Nanobody mutations at a helical site on an ankyrin repeat protein

The target is ankyrin repeat and SOCS box protein 12-like isoform X3 from Adelges cooleyi, or possibly one domain of it.

Target sequence: MLCNYAEQLEDSICGMSSEVEEICAAASSNGHLECLKYLHENGCPWNETTTLNAVSYGHLECLRYAIQNGCPYDTEKVEIALFEMYAEKK

Starting nanobody (VHH): QVQLQESGGGLVQAGGSLRLSCAASGSILGIELMGWYRQAPGKLRELVAAIIEDLVTAYADSVKGRFTISRDNAKNTVYLQMNSLKAEDTAVYYCNADIYTPRGLYDYWGQGTQVTVSS

Predicted complex (target, then binder):
């Protein structure tokens, strides 16, 4: 089975597109890297929420993928979240 | 064997500058996070700066504007440029990294390098 978010993407494209960016953000917040890749590579738009969710929930692989592929991010918010996550780790 | 080795510490007068280096060596498949911690006598170890992919950096409030972390991925080396040093920066500075090896992902620490800021 493909990622659980694929049906949400199809529904948003077909009918109402106002929440399409939340689909990538949800994959990022849950640490579902392969789903995030699938969504982005199949046209799911993303915004700063995708990046912030990745770092805030501690999913560095999602954060790395998003940043390397041009996902926008709020530098200050991401820096605060990274500092908190790394400091908590030690 | 993976090792982290710090260098660049020493004695410096207040207002001066130092550049710390931390080189990772051994069987390295990748490095997830790198950062600098410091520990002053009688105090808890604290995070100073962190970096991911030479793109995203984070700093403790006490060092913002004075310290800069950077990374050379080709050399598996992280740097800490320390400017406008204060007596309160006196501490042992430790490099930390999560490193992917053939056996898995492990947390590594350097031996530490002493930074002493005289007034």
């Amino acid at each position: 089975m493909l990622c659980n978010y694929a049906e949400q993407l199809e529904d948003s494209i077909c009918g109402m597109s106002s929440e399409v960016e939340e689909i990538c953000a949800a994959a990022s917040s849950n640490g579902h890297l392969e789903c995030l890749k699938y969504l982005h590579e199949n046209g799911c738009p993303w915004n700063e929420t995708t990046t912030l969710n990745a770092v805030s929930y501690g999913h560095l692989e999602c954060l790395r993928y998003a940043i390397q592929n041009g996902c926008p991010y709020d530098t200050e918010k991401v820096e605060i979240a990274l500092f908190e996550m790394y400091a908590e780790k030690k | 064997q993976v090792q982290l080795q710090e260098s660049g510490g020493g004695l410096v007068q207040a207002g001066g500058s130092l550049r710390l280096s931390c080189a990772a060596s051994g069987s390295i498949l990748g490095i997830e996070l790198m950062g600098w911690y410091r520990q002053a006598p009688g105090k808890l170890r604290e995070l100073v700066a962190a970096i991911i992919e030479d793109l995203v950096t984070a700093y403790a409030d006490s060092v913002k504007g004075r310290f800069t972390i950077s990374r050379d991925n080709a050399k598996n080396t992280v740097y800490l440029q320390m400017n406008s040093l204060k007596a309160e920066d006196t501490a042992v500075y430790y490099c930390n990294a999560d490193i992917y090896t053939p056996r898995g992902l492990y947390d590594y620490w350097g031996q530490g390098t002493q930074v002493t800021v005289s007034s």

The site is mostly helical. It combines hydrophobic and aromatic target residues, including Leu60, Ile67, Leu82, Phe83 and Tyr86, with positively charged Arg64, Lys89 and Lys90, the last in a loop. The binder meets it with its framework and its variable loops, CDR1, CDR2 and CDR3. Numbering runs sequentially along each chain and follows no antibody scheme.

All structures and binding outcomes here come from computation, not experiment. Each variant is built on, and compared with, the running best, initially the starting nanobody.

Q: What do E32N in CDR1 and A58G in CDR2 do?

A: Predicted binding is about unchanged, so the starting design stays. Binder Glu32 rests against target Leu60, and binder Ala58 against target Glu79, Leu82 and Phe83. The smaller replacements only graze those partners, suggesting that the original contacts contribute little, unless the two mutations offset each other.

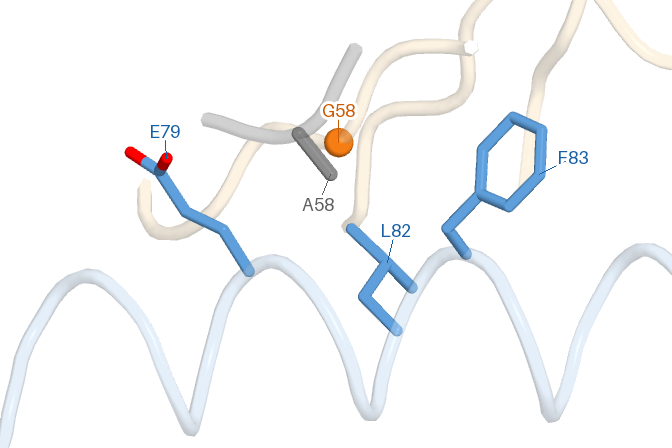
A58G is shown with target Glu79, Leu82 and Phe83, with the old side chain gray, the new one orange and target residues blue. Each close-up shows one of several predicted models, with close polar atoms joined by dashes; the discussion ignores those that don't recur across predictions.

Q: How does E53D in CDR2 fare?

A: It is predicted to improve binding and joins the running best. Both glutamate and aspartate lie against target Arg64 and form a salt bridge with it, so the contacts do not explain the gain. Aspartate, shorter by a methylene group, may hold the charge pair with less flexibility to lose.

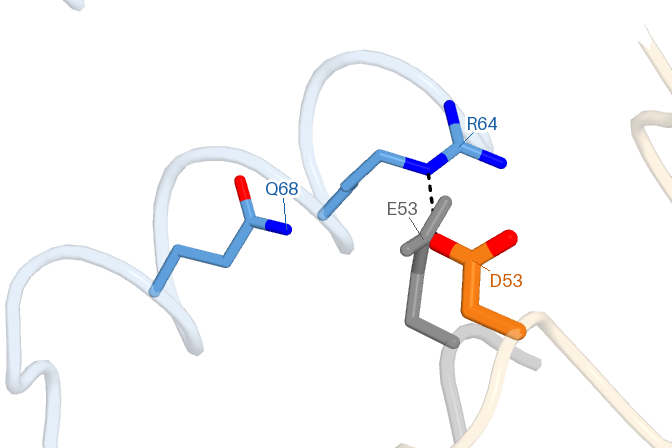
E53D is shown with target Arg64 and Gln68.

Q: What about E32W and L33W in CDR1, with A97N in CDR3?

A: This variant is predicted to impair binding greatly and is dropped. Binder Trp32 keeps target Leu60 and reaches Arg64, while binder Trp33 keeps target Tyr86 but loses Leu60. Binder Asn97 has no lasting contact. Despite new hydrogen bonds elsewhere, binder Tyr37 and Ala50 lose their packing against target Tyr86, so the bulky rings may shift how the binder sits.

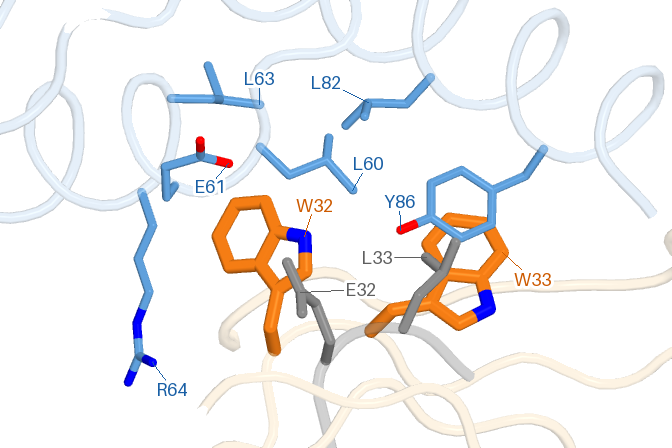
E32W and L33W are shown with target Leu60, Arg64 and Tyr86.

Q: What follows from L33Y and G35L in CDR1, plus V56K in CDR2?

A: Together they are predicted to impair binding severely, and none is kept. In the running best, binder Leu33 touches target Leu60 and Tyr86, the backbone of binder Gly35 hydrogen-bonds to that tyrosine, and binder Val56 meets target Val78 and Leu82. The variant cannot be placed reliably. Crowding near the tyrosine and a charge on a hydrophobic patch are both plausible causes.

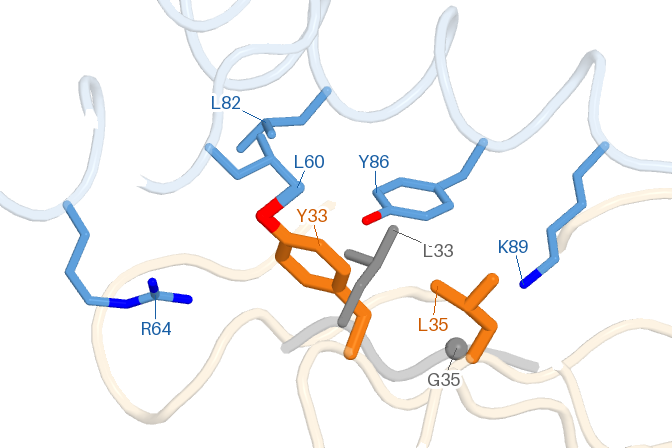
L33Y and G35L are shown with target Leu60, Leu82 and Tyr86.

Q: How do D53E and A58W, both in CDR2, affect the design?

A: The pair is predicted to impair binding sharply and is discarded. Binder Asp53 pairs with target Arg64 beforehand, and binder Ala58 faces target Glu79, Leu82 and Phe83; afterward, no dependable arrangement emerges. Since Glu53 merely restores the starting residue, suspicion falls mainly on the tryptophan, which may be too large here.

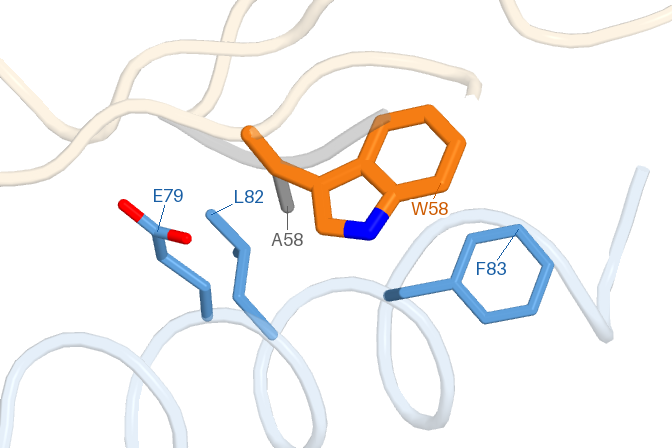
A58W is shown with target Glu79, Leu82 and Phe83.

Q: What is the effect of D98E in CDR3?

A: It is predicted to impair binding, so Asp98 stays. The glutamate preserves the salt bridge to target Lys90 and adds packing against that lysine and target Tyr86. However, binder Ile52 loses target Leu60, and binder Val56 loses target Val78. The local gain may come at the expense of the CDR2 fit.

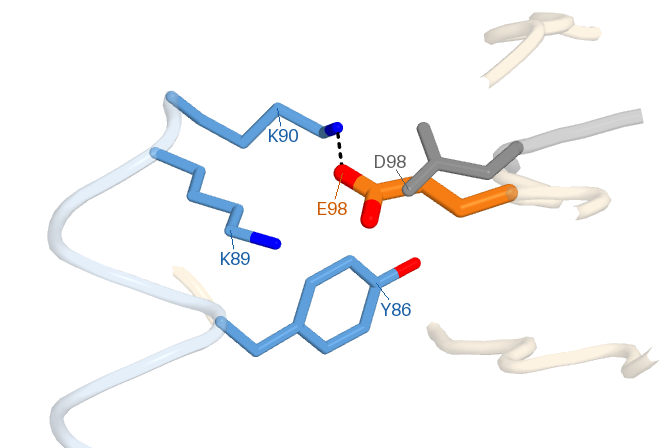
D98E is shown with target Tyr86, Lys89 and Lys90.

Q: What happens with L33A and M34P in CDR1 and D98M in CDR3?

A: The combination is predicted to impair binding heavily and is set aside. Binder Ala33 still touches target Tyr86 but no longer Leu60, and binder position 34 remains marginal. Uncharged binder Met98 gives up the salt bridge to target Lys90, and the one between binder Asp53 and target Arg64 also disappears. Lost charge pairing could be responsible, as could backbone strain from proline.

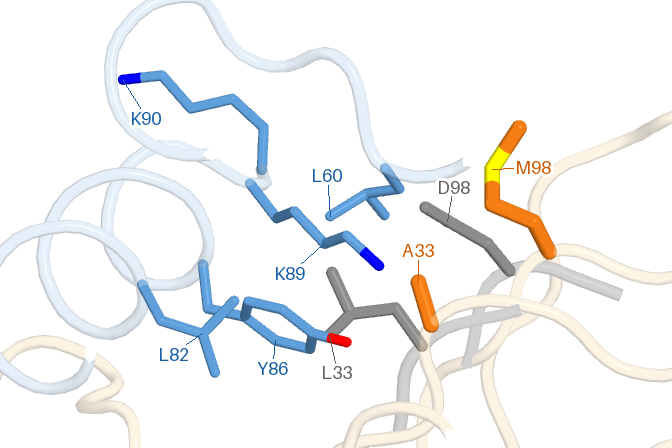
L33A and D98M are shown with target Leu60, Tyr86, Lys89 and Lys90.

Q: What about L33V in CDR1 with A58F in CDR2?

A: These mutations are predicted to improve binding, and both enter the running best. Binder Phe58 retains alanine's contacts with target Glu79, Leu82 and Phe83 and extends to Tyr86. Binder Val33 keeps target Tyr86 but releases Leu60, while binder Ile31 settles against target Leu60, Glu61 and Arg64. Binder Tyr37 and Ala50 lose their packing against the tyrosine. A phenyl ring plausibly suits this aromatic, hydrophobic patch, though neither mutation can be credited alone.

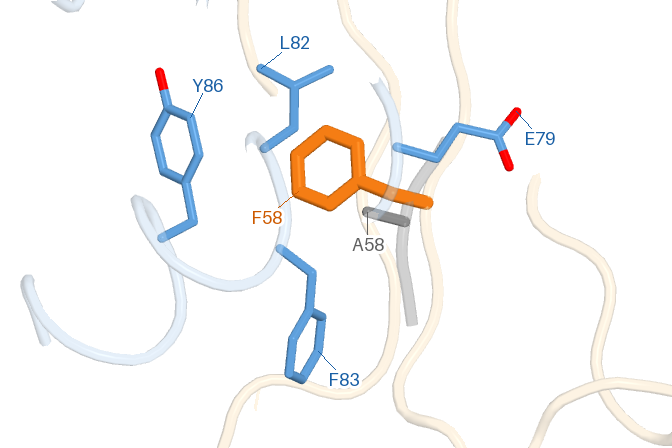
A58F is shown with target Glu79, Leu82, Phe83 and Tyr86.

Q: How does Y59D in CDR2 fare alongside D98S and Y100W in CDR3?

A: The variant is predicted to impair binding and is not retained. Binder position 59 only brushes target Phe83 either way. Binder Ser98 loses the salt bridge to target Lys90. Binder Trp100 keeps target Leu60 but lacks the tyrosine's hydrogen bonds to target Tyr86 and Lys89. These polar losses may matter, along with the loss of binder Ile31's packing.

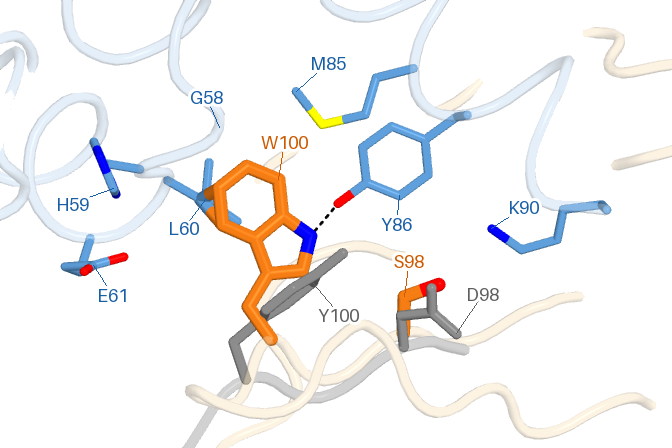
Y100W and D98S are shown with target Leu60, Tyr86 and Lys90.

Q: What do M34L in CDR1 and I52L and V56I in CDR2 do?

A: They are predicted to improve binding, and all are carried forward. Binder Ile56 keeps valine's contact with target Leu82 and also reaches Ile67. Binder Leu52 only skims target Leu63 and Leu82, whereas isoleucine packs against the latter, and binder position 34 has no stable target contact before or after. The gain may reflect a combined adjustment of hydrophobic shape.

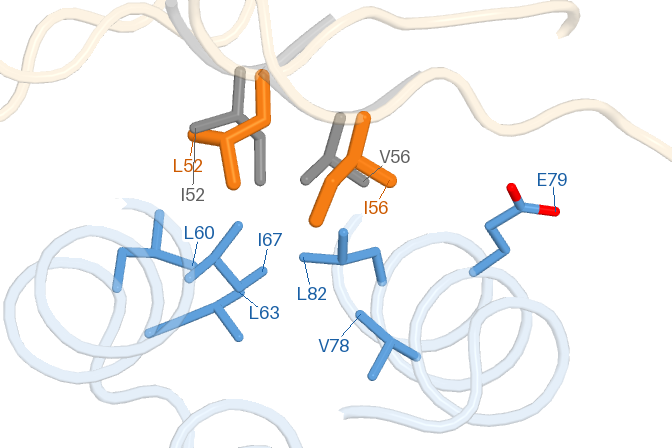
V56I and I52L are shown with target Leu63, Ile67 and Leu82.

Q: What if I56V alone reverses one of those mutations?

A: Predicted binding holds about level, and the running best keeps Ile56. Valine loses target Ile67 while retaining Leu82. The extra reach therefore seems dispensable, which points toward M34L, I52L or both for the preceding gain, although their contacts do not reveal why.

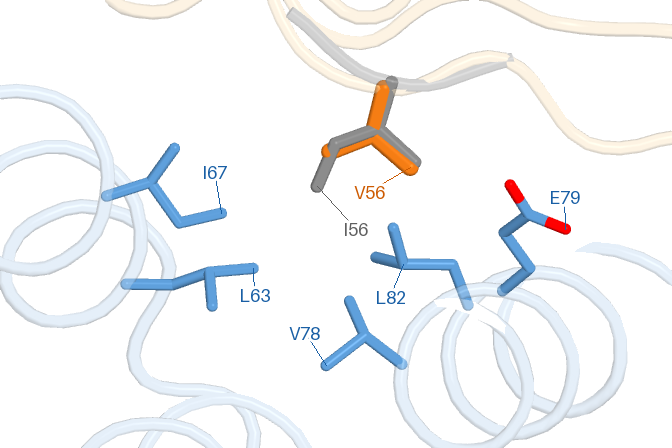
I56V is shown with target Ile67, Val78 and Leu82.

Q: How does L105H in CDR3 turn out?

A: It is predicted to leave binding much the same and is not adopted. Neither side chain stays in touch with the target, which probably explains why a more polar residue is tolerated.

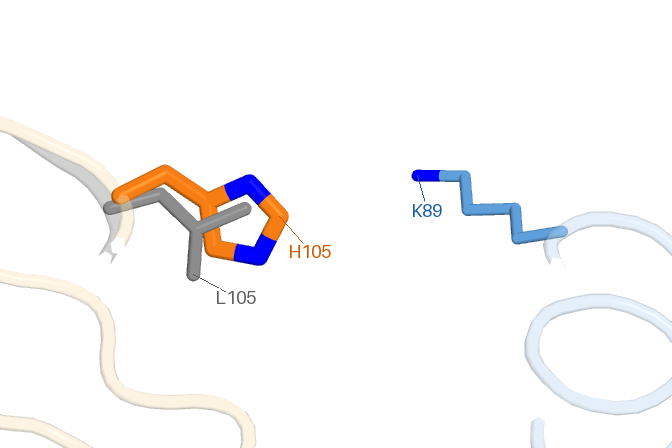
L105H is shown with target Lys89.

Q: What comes of V33Y in CDR1 with F58E in CDR2?

A: The two are predicted to impair binding drastically, so the running best stands. Binder Val33 and Phe58 both contact target Tyr86 beforehand, but the variant has no trustworthy placement. Glutamate would replace a hydrophobic ring with a negative charge near target Glu79, and tyrosine may crowd CDR1. Either could contribute.

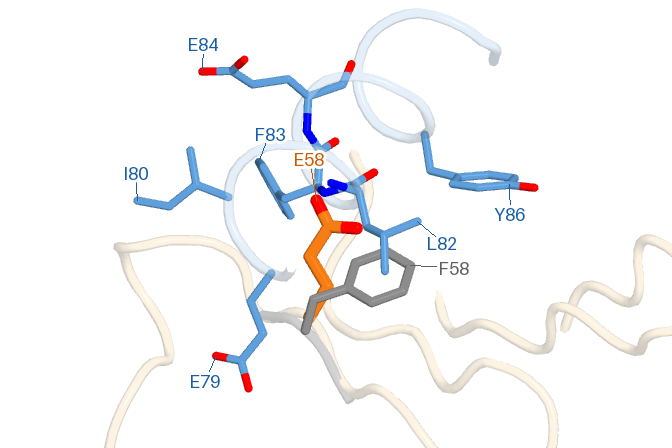
F58E, laid onto the earlier design's pose, is shown with target Glu79, Leu82, Phe83 and Tyr86.

Q: What does D98E do on the present running best?

A: This time predicted binding is essentially unaltered, and Asp98 remains. Aspartate pairs with target Lys89 and Lys90, whereas glutamate pairs only with Lys90. The same mutation is unfavorable in the earlier design, so its cost apparently depends on the surrounding binder residues.

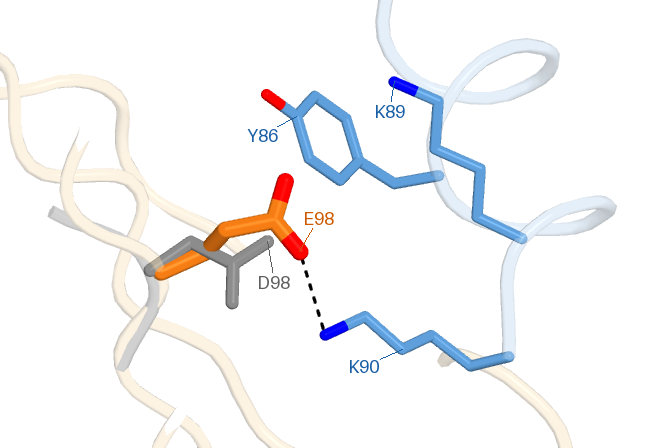
D98E is shown with target Tyr86, Lys89 and Lys90.

Q: And Y59N in CDR2?

A: No appreciable change in binding is predicted, and Tyr59 stays. Both residues make only glancing contact with target Phe83, so this ring seems to add little to the interface.

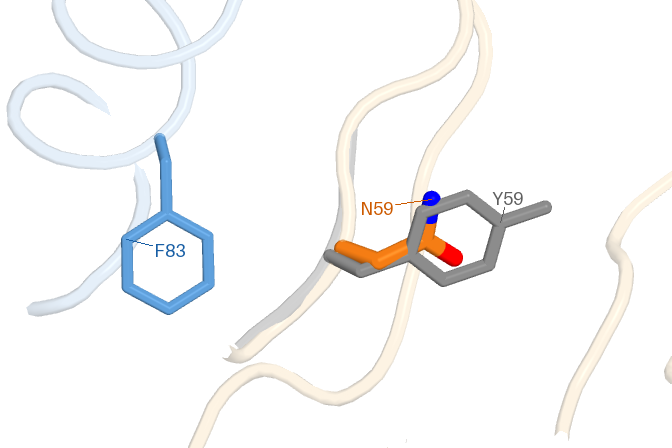
Y59N is shown with target Phe83.

Q: How do L55Y and F58L in CDR2 fare together?

A: They are predicted to impair binding greatly and are rejected. Binder position 55 trades target Arg64 and Gln68 for Ile67. Binder Leu58 keeps target Glu79, Leu82 and Phe83 but misses Tyr86, and binder Ile31 loses its packing. Since earlier designs manage with alanine or glycine at position 58, the missing ring may be only part of the cause.

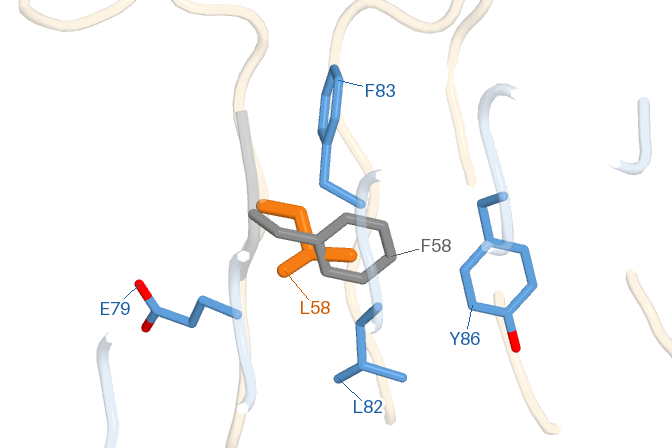
F58L is shown with target Glu79, Leu82, Phe83 and Tyr86.

Q: What results from D53S in CDR2 and D107Y in CDR3?

A: This pair is predicted to impair binding, and both aspartates stay. Binder Ser53 loses the salt bridge to target Arg64, while binder Tyr107 loses the one to target Lys90 and merely grazes Lys89. Binder Ile31 also comes away from the target. Charge pairing probably matters, though the two mutations' effects cannot be separated.

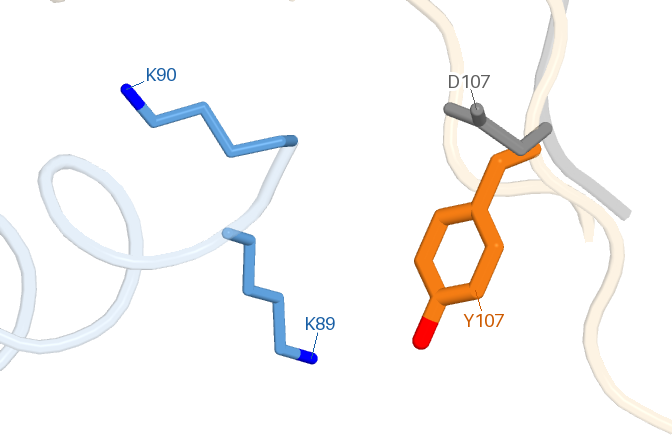
D107Y is shown with target Lys89 and Lys90.

The overall best design carries L33V, M34L, I52L, E53D, V56I and A58F. It is predicted to bind far better than the starting nanobody, and its interface is modelled with confidence.

Final sequence: QVQLQESGGGLVQAGGSLRLSCAASGSILGIEVLGWYRQAPGKLRELVAAILDDLITFYADSVKGRFTISRDNAKNTVYLQMNSLKAEDTAVYYCNADIYTPRGLYDYWGQGTQVTVSS

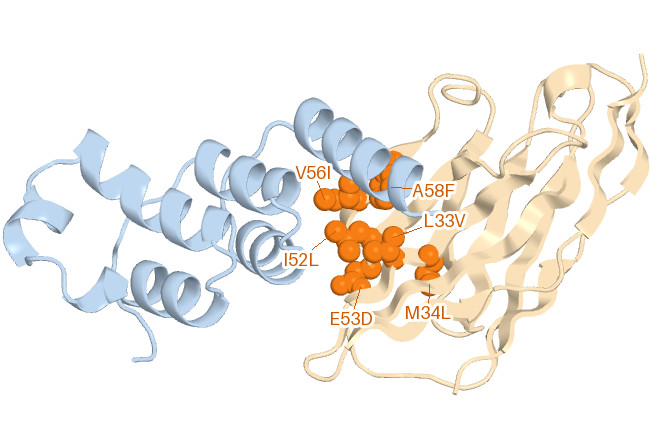
The final complex is shown with the target pale blue, the binder pale orange and side chains that differ from the start as orange spheres.

Against this target, the predictions favor a hydrophobic center flanked by acidic residues. Binder Phe58, together with Val33, Leu47, Ala60 and isoleucine or valine at 56, covers target Leu82, Phe83 and Tyr86. Binder Ile31 and Tyr100 cover target Leu60, and Tyr100 also hydrogen-bonds to target Tyr86. On one flank, binder position 53 pairs with target Arg64, preferably as aspartate. On the other, binder Asp98 and Asp107 meet target Lys90, with Asp98 also reaching target Lys89. Binder positions 59 and 105 tolerate the polar replacements tried.

The predictions disfavor large aromatics at binder position 33, tryptophan or glutamate at 58, leucine at 58 combined with tyrosine at 55, and removal of the acids at 53, 98 and 107. These cautions come from variants with several mutations, so they are less certain for any one mutation alone.